A protein surface that mixes greasy side chains with charged ones sets a binder two tasks at once: cover the hydrocarbon, and offer a partner to any polar group that loses its water along the way. The site considered here, on a ribbon-helix-helix domain-containing protein from Gammaproteobacteria, is such a surface, with leucines, isoleucines and arginines side by side on its helices.

The target sequence is: MCEIFSQQPQENYQTIARSIRIDGHATSIKLEASFWQILEEIAEQQDLTLARFISTIHNEALQHNGEINNFTSLLRCACLIYLRHPDNVMEMVKQQLNQHGQKI

The starting design, an 81-residue minibinder, is: SPRRSLRRFKELLIERLGPFFERSGREAEVYEAFDEAESEEELISLILEFIEEAGMSEEEYGKFVGTFIEVIREVAAEESQ

Modelled complex:
């Protein structure tokens, strides 16, 4: 068990490009492997696909700021906030799903 | 308390990431921004901005981010009691 947590290989911070569908558009996102793992963890805890979870972050940012200047930086920030205050991110996701579910 | 948690987070970030800031020559700018920050989200955003501007090697970047995550986990563990 302890040996699993001793490794911090450089590939954990290698960037990986993935194509994610946001609101019907394929968007190429380049993030470090560790941040992809955190995004997948959050999505699984909410019973969402990765694409749907990333879309909730996208929609939240648009609602608060009206625009998105650096989406990869926003995703990294969401991951780090999750590590610090997981309930804040989980609550944001629930609110976004409720708002979208109520709009036609 | 939120103020004590924020102060502790700043202290650990300076202690653990200070060598990286100092090698960049931007430590005074970073620490002034830390003094003005009013939330942990602000601190996280400042550090991510520093990473984008610093031009680190892949190895140094990995050490930086790993240390940053360790600090976040340490503060979270202290508060979860």
């Amino acid at each position: 068990m302890c040996e699993i947590f001793s490794q911090q290989p450089q590939e954990n911070y290698q960037t990986i490009a993935r194509s994610i569908r946001i609101d019907g558009h394929a968007t190429s996102i380049k993030l470090e492997a560790s941040f992809w793992q955190i995004l997948e963890e959050i999505a699984e805890q909410q019973d969402l696909t990765l694409a749907r979870f990333i879309s909730t972050i996208h929609n939240e940012a648009l609602q608060h700021n009206g625009e998105i200047n650096n989406f990869t930086s926003l995703l990294r920030c969401a991951c780090l906030i999750y590590l610090r205050h997981p309930d804040n991110v989980m609550e944001m996701v629930k609110q976004q799903l409720n708002q979208h579910g109520q709009k036609i | 308390s939120p103020r004590r948690s924020l102060r502790r987070f700043k202290e650990l970030l300076i202690e653990r990431l200070g060598p990286f800031f100092e090698r960049s020559g931007r430590e005074a700018e970073v620490y002034e921004a830390f003094d003005e920050a009013e939330s942990e989200e602000e601190l996280i955003s400042l550090i991510l901005e520093f990473i984008e501007e610093a031009g680190m090697s892949e190895e140094e970047y990995g050490k930086f981010v790993g240390t940053f995550i360790e600090v976040i986990r340490e503060v979270a563990a202290e508060e979860s009691q």

Every structure and every verdict on binding here comes from computation, with no experimental measurement behind it.

The binder meets the target mainly through its third and fourth helices. Its hydrophobic residues cover the target's Phe35, Cys77, Leu80, Ile81 and Leu83, while polar ones reach the target's Glu32, Asn70, Ser73, Arg84 and His85. A script makes each candidate by substituting residues in the parent, the best design so far.

What happens with Phe68→Val and Glu79→Asn, both in the binder's fourth helix? Computed binding goes down sharply, and the candidate cannot be reliably placed on the target. In the parent, Phe68 rests against target Leu80 and Glu79 forms a salt bridge with target Arg84. Valine has less reach than phenylalanine and asparagine has no charge, so either loss could be responsible.

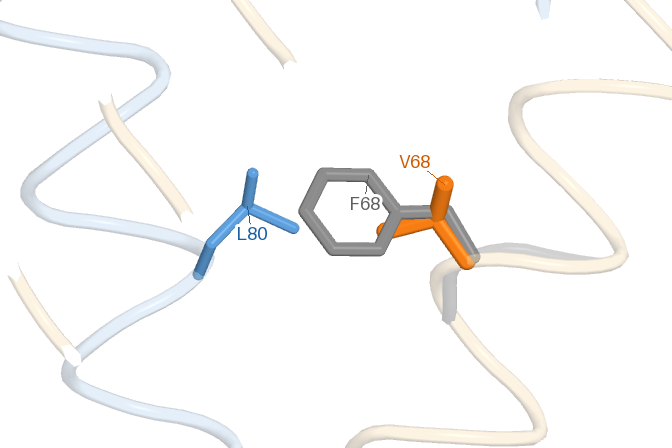
Phe68→Val beside target Leu80, with the old side chain in gray, the new one in orange and target residues in blue. The close-ups each come from a single predicted structure, whose polar contacts are dashed; some don't hold up in repeat predictions, and the text doesn't count them.

How does Glu40→Leu, in the third helix, fare? It is predicted to destabilize the complex severely. The glutamate lies along target Arg84, pairs with its charge and hydrogen-bonds to target His85; with leucine, no dependable arrangement emerges. Leucine could supply hydrocarbon contact but neither polar interaction, which suggests that the carboxylate is what matters.

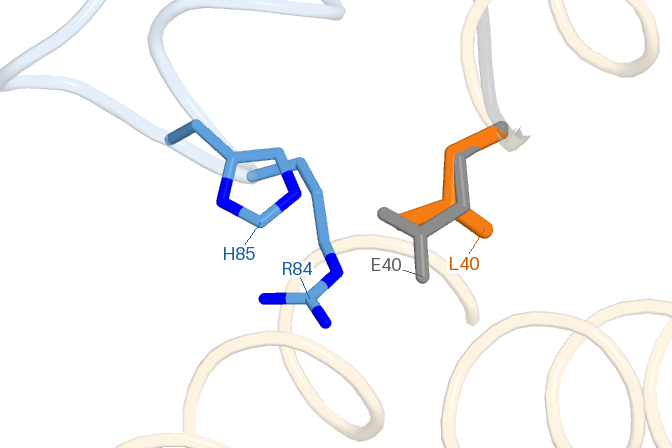
Glu40→Leu with target Arg84 and His85.

What about Glu59→Leu, Arg73→Ala and Ala76→Gln along the fourth helix? The modelled interaction gets weaker, and the starting design remains the parent. Binder position 59 has no lasting contact either way, and position 73 loses a faint touch on target Leu83. Gln76 actually gains a hydrogen bond to the backbone of Leu83 and leans on target Arg84, so the contacts do not readily explain the decline.

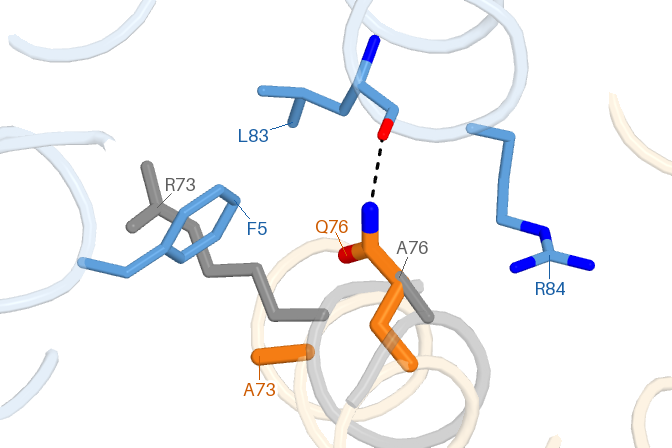
Ala76→Gln and Arg73→Ala with target Phe5, Leu83 and Arg84.

What does removing a hydroxyl group with Tyr61→Phe do? Computed binding goes up, and this candidate becomes the parent. The fourth-helix ring gives up its hydrogen bond to target Glu32 but stays against that residue and now meets target Arg76 too.

Elsewhere, binder Glu52 trades a hydrogen bond to target Asn70 for a salt bridge with target Arg76 and closer contact with Ser73, while binder Glu41 gains a hydrogen bond to target Asn88. A plausible reading is that losing the hydroxyl lets the interface settle differently, repaying the bond it costs.

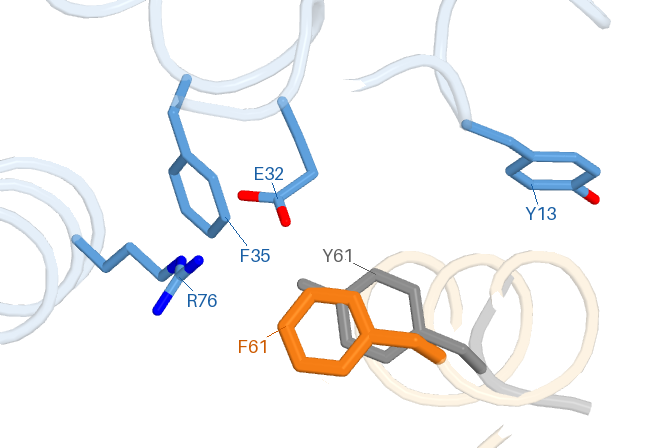
Tyr61→Phe among target Tyr13, Glu32, Phe35 and Arg76.

Where do Glu52→Leu, Val65→Trp and Ile72→Gln lead? The modelled interaction gets much weaker, leaving the binder's position uncertain. Leucine cannot reproduce the bonds from Glu52 to target Ser73 and Arg76. Tryptophan adds bulk where valine met target Phe35, and glutamine puts a polar amide where isoleucine nestled among target Leu80, Leu83 and Arg84. Any of these could contribute.

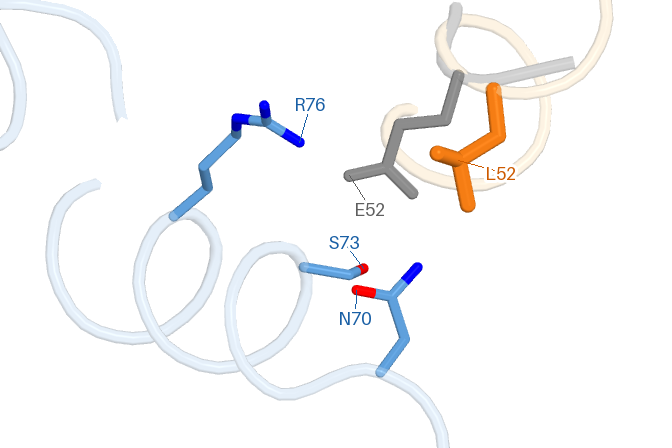
Glu52→Leu near target Asn70, Ser73 and Arg76.

How does the fourth helix take two aromatic rings, Val65→Phe and Val75→Tyr? The pair is predicted to destabilize the complex greatly, and no trustworthy binding geometry results. Val65 sits against target Phe35 in the parent, and Val75 lies by target Arg84. The rings may be too large for those spaces, though their effects cannot be separated.

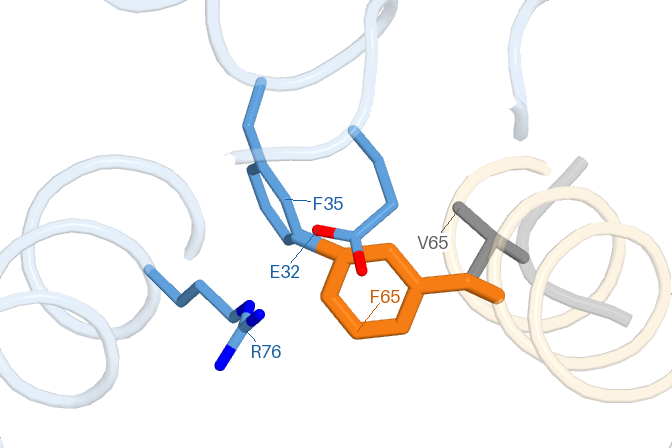
Val65→Phe with target Glu32, Phe35 and Arg76.

What follows from Ile69→Ala in the same helix? Computed binding falls steeply. The isoleucine makes hydrophobic contact with target Leu83, whereas the alanine candidate finds no well-defined fit. A lone methyl group probably cannot span the distance, leaving a gap in the greasy middle of the interface.

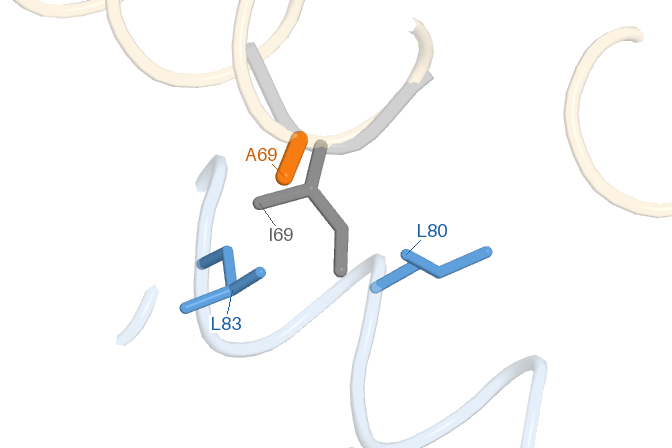
Ile69→Ala beside target Leu80 and Leu83.

Does Glu41→Asp, in the third helix, make a difference? The modelled interaction gets far weaker, with no settled placement. Glu41 lies against target Ile81 and hydrogen-bonds to target Asn88. Aspartate keeps the charge but is one methylene shorter, so reach may be the issue, perhaps along with its poorer tendency to form helices.

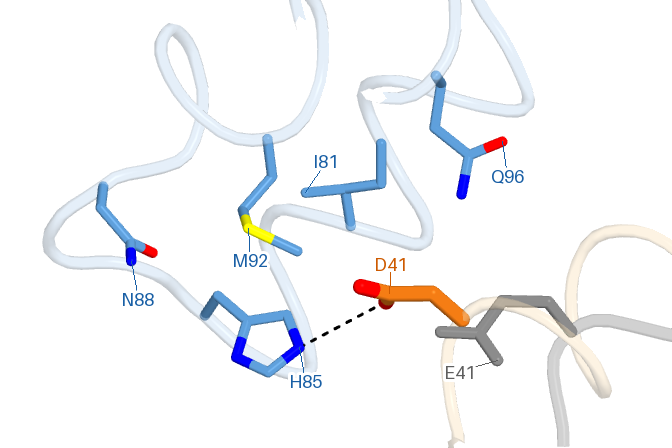
Glu41→Asp with target Ile81, His85, Asn88, Met92 and Gln96.

What comes of combining Leu48→Gln, Glu52→Val and Glu58→His? Computed binding goes down a long way, and the new contacts cannot be assigned. In the third helix, Leu48 covers target Arg76, Cys77 and Leu80, while Glu52 bonds to target Ser73 and Arg76. Making the greasy position polar and the polar one greasy probably mismatches both. Glu58 only grazes target Gln14 and Thr15, making it a less obvious suspect.

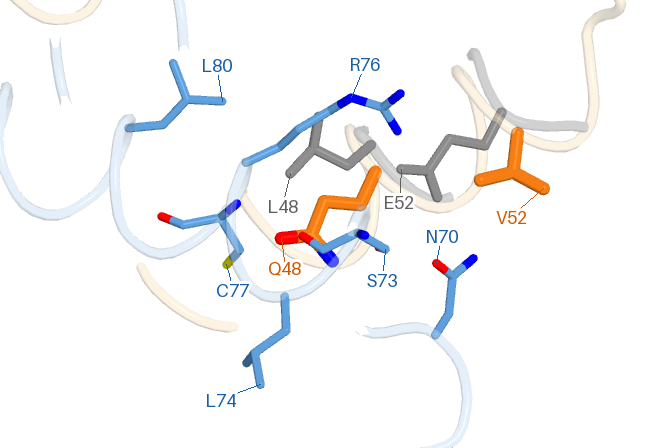
Leu48→Gln and Glu52→Val facing target Ser73, Arg76, Cys77 and Leu80.

And a charge reversal alone, Glu52→Arg? It is predicted to destabilize the complex heavily, with no clear docking arrangement. The parent's carboxylate pairs with target Arg76 and hydrogen-bonds to Ser73. An arginine would bring a bulkier, positive group to the same spot, likely turning attraction into repulsion.

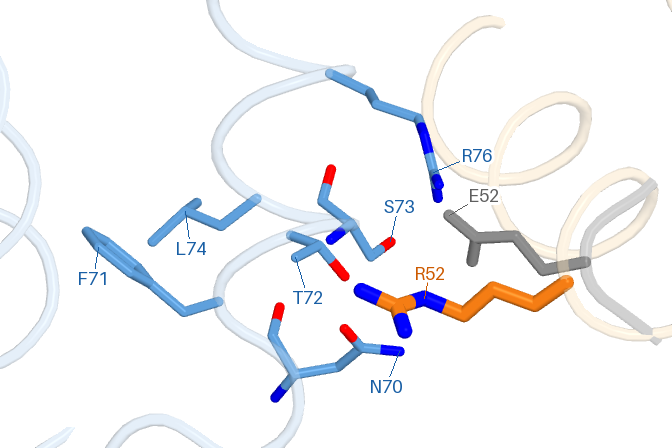
Glu52→Arg amid target residues including Asn70, Ser73 and Arg76.

What if the negative charge moves one helical turn, through Leu48→Glu and Glu52→Gln? The modelled interaction becomes much weaker, and the binder's location is unresolved. Glutamine could still hydrogen-bond to target Ser73 but cannot form the salt bridge with target Arg76. Meanwhile, glutamate at binder position 48 would face target Cys77 and Leu80, where shedding its water is probably costly.

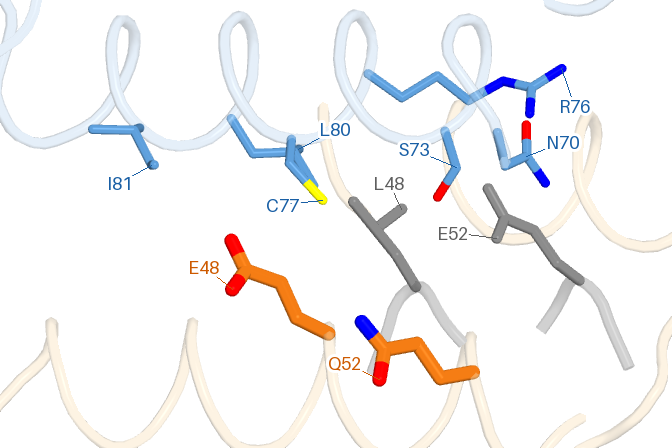
Leu48→Glu and Glu52→Gln with target Ser73, Arg76, Cys77 and Leu80.

How do Leu48→Met and Ala76→Arg perform together? They are predicted to stabilize the complex, and both pass into the new parent. Methionine, flexible and still hydrophobic, keeps leucine's contacts with target Arg76, Cys77 and Leu80.

The binder's own new Arg76 reaches much farther than alanine, hydrogen-bonding to the backbone of target Leu83 and lying against target Arg84 and Pro86. That added contact may outweigh the repulsion from nearby Arg84, but neither substitution is tested alone.

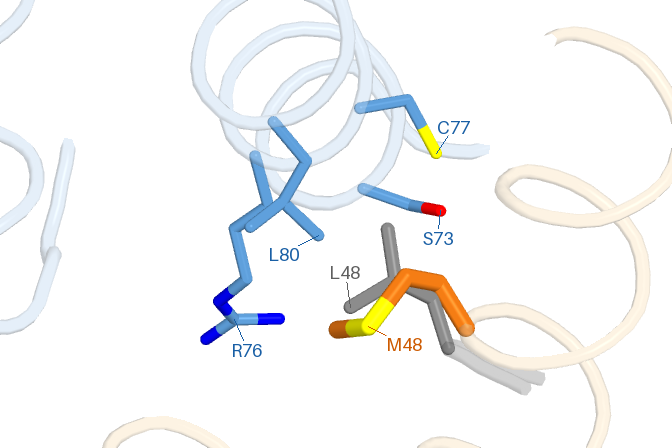
Leu48→Met against target Ser73, Arg76, Cys77 and Leu80.

What is the effect of Glu40→Leu, Phe61→Leu and Val75→Asn? Computed binding drops sharply, and no credible complex emerges. Glu40→Leu again removes the polar links to target Arg84 and His85, and its earlier result suggests it could suffice. The candidate also loses the ring that meets target Glu32 and Arg76, while Val75 has only a marginal contact with Arg84 to lose.

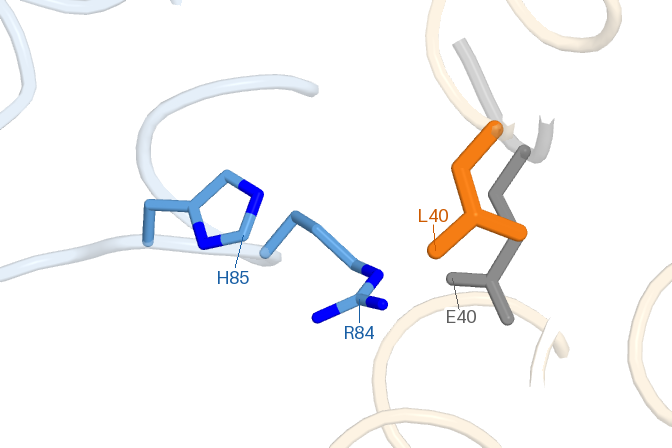
Glu40→Leu next to target Arg84 and His85.

What happens when Glu52→Asp accompanies the reversion Arg76→Ala? The modelled interaction gets weaker, so the parent stands. Aspartate keeps the hydrogen bond to target Ser73 but loses the salt bridge with target Arg76, presumably for lack of length. Alanine gives up the bond to the target's Leu83 backbone and the contact with Pro86. Binder Ile69 picks up target Phe35, apparently too little to compensate.

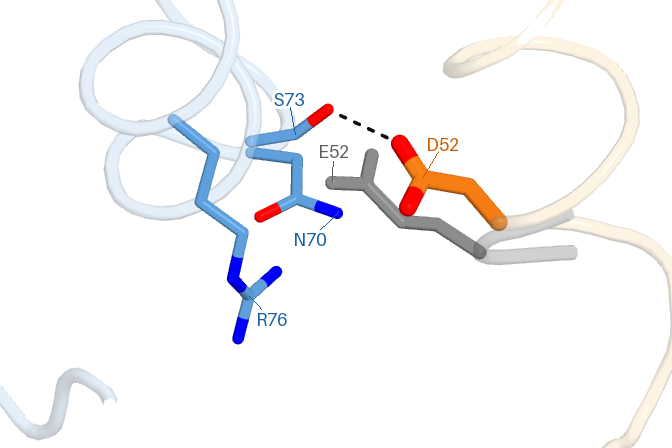
Glu52→Asp with target Asn70, Ser73 and Arg76.

How about Ser5→Met in the first helix with Ile69→Thr in the fourth? Computed binding goes down by a large margin. Serine's hydrogen bond to target Arg84 disappears, with methionine only brushing that residue, and threonine scarcely reaches target Leu83. Binder Glu41 also exchanges its bond to target Asn88 for contact with Met92. The result fits a need for hydrophobic bulk at position 69, although position 5 may share the blame.

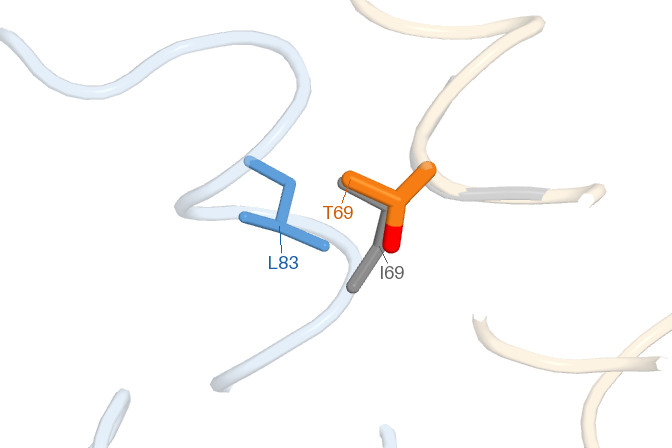
Ile69→Thr beside target Leu83.

What do Val65→Ala, Gly66→Gln and Arg73→Lys do to the fourth helix's fit? The modelled interaction gets stronger, making this candidate the parent. Alanine still meets target Phe35. Glutamine, replacing a residue with no side chain, lies against target Tyr13 and hydrogen-bonds to Ser34, and lysine settles onto target Leu83.

Binder Lys63 and Ile69 also gain contacts with target Tyr13 and Phe35, respectively. The broader footprint probably helps, though the credit belongs to the three substitutions as a set.

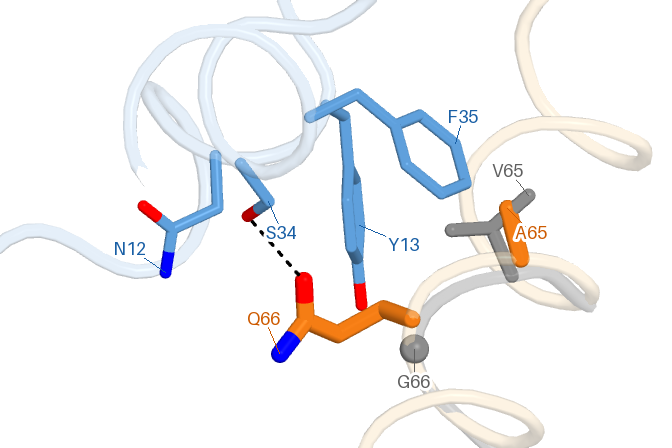
Gly66→Gln and Val65→Ala with target Asn12, Tyr13, Ser34 and Phe35.

How does this parent respond to Glu52→His and Val75→Trp? The substitutions are predicted to destabilize the complex strongly, and its geometry becomes doubtful. Histidine, mostly neutral, is an unlikely stand-in for the carboxylate that engages target Ser73 and Arg76. Tryptophan may also crowd target Arg84, which the compact valine rests against.

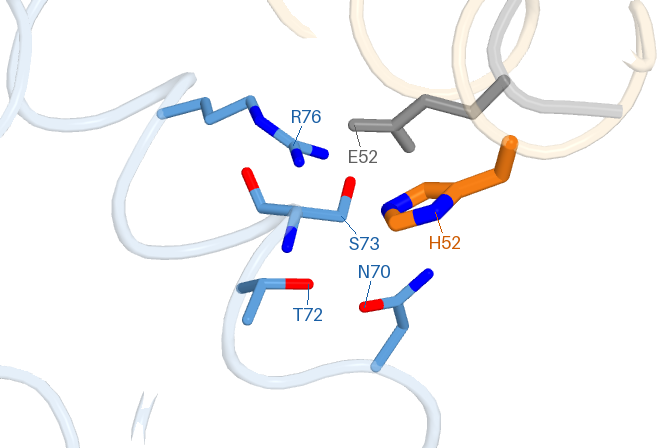
Glu52→His near target Asn70, Thr72, Ser73 and Arg76.

What results from Glu40→Gly with Arg76→Phe? Computed binding falls far below the parent's, with no reliable placement. Glycine removes the side chain that engages target Arg84 and His85 and may loosen the third helix. Phenylalanine might still touch target Pro86, but its ring cannot donate arginine's hydrogen bond to the Leu83 backbone. Both losses could matter.

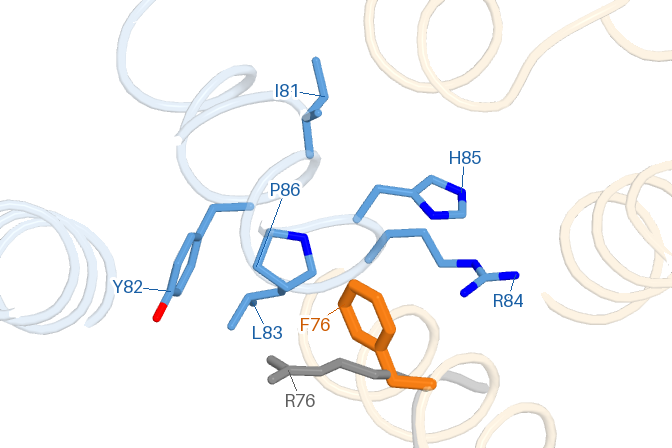
Binder Arg76→Phe alongside target residues Ile81 through Pro86.

The best design overall is therefore the one carrying Leu48→Met, Tyr61→Phe, Val65→Ala, Gly66→Gln, Arg73→Lys and Ala76→Arg. Its computed binding is far better than the starting design's, and its interface is predicted with confidence.

Its sequence is: SPRRSLRRFKELLIERLGPFFERSGREAEVYEAFDEAESEEELISLIMEFIEEAGMSEEEFGKFAQTFIEVIKEVRAEESQ

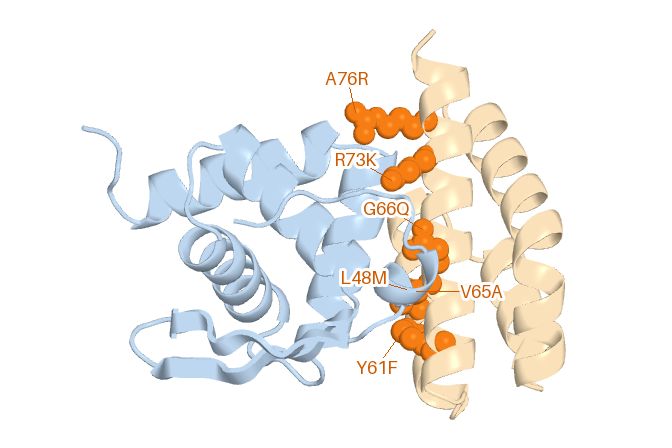
The whole final complex, with the target in pale blue, the binder in pale orange and side chains that differ from the start as orange spheres.

For this target, the predictions favor a hydrophobic center, with binder Ile44, Met48, Phe68, Ile69 and Ile72 covering the patch around target Leu80 and Leu83. The case for a substantial greasy side chain is clearest at position 69. At binder position 61, phenylalanine is preferred to tyrosine.

Around that center they favor long acidic side chains: binder Glu40 for target Arg84 and His85, Glu41 for target Ile81 and Asn88, and Glu52 for target Ser73 and Arg76. Binder Ser5 and Glu79 give Arg84 further polar partners. At the edges, binder Gln66 and Arg76 add hydrogen bonds to target Ser34 and the Leu83 backbone, though each is supported only in combination with other substitutions.

The predictions argue against shortening, neutralizing or reversing the glutamates at 40, 41 and 52 in the ways tried, and against trimming Ile69. With less certainty, because the substitutions come in groups, they also disfavor polar residues at binder positions 48 and 72 and large rings at 65 and 75, where compact alanine and valine suit the modelled interface.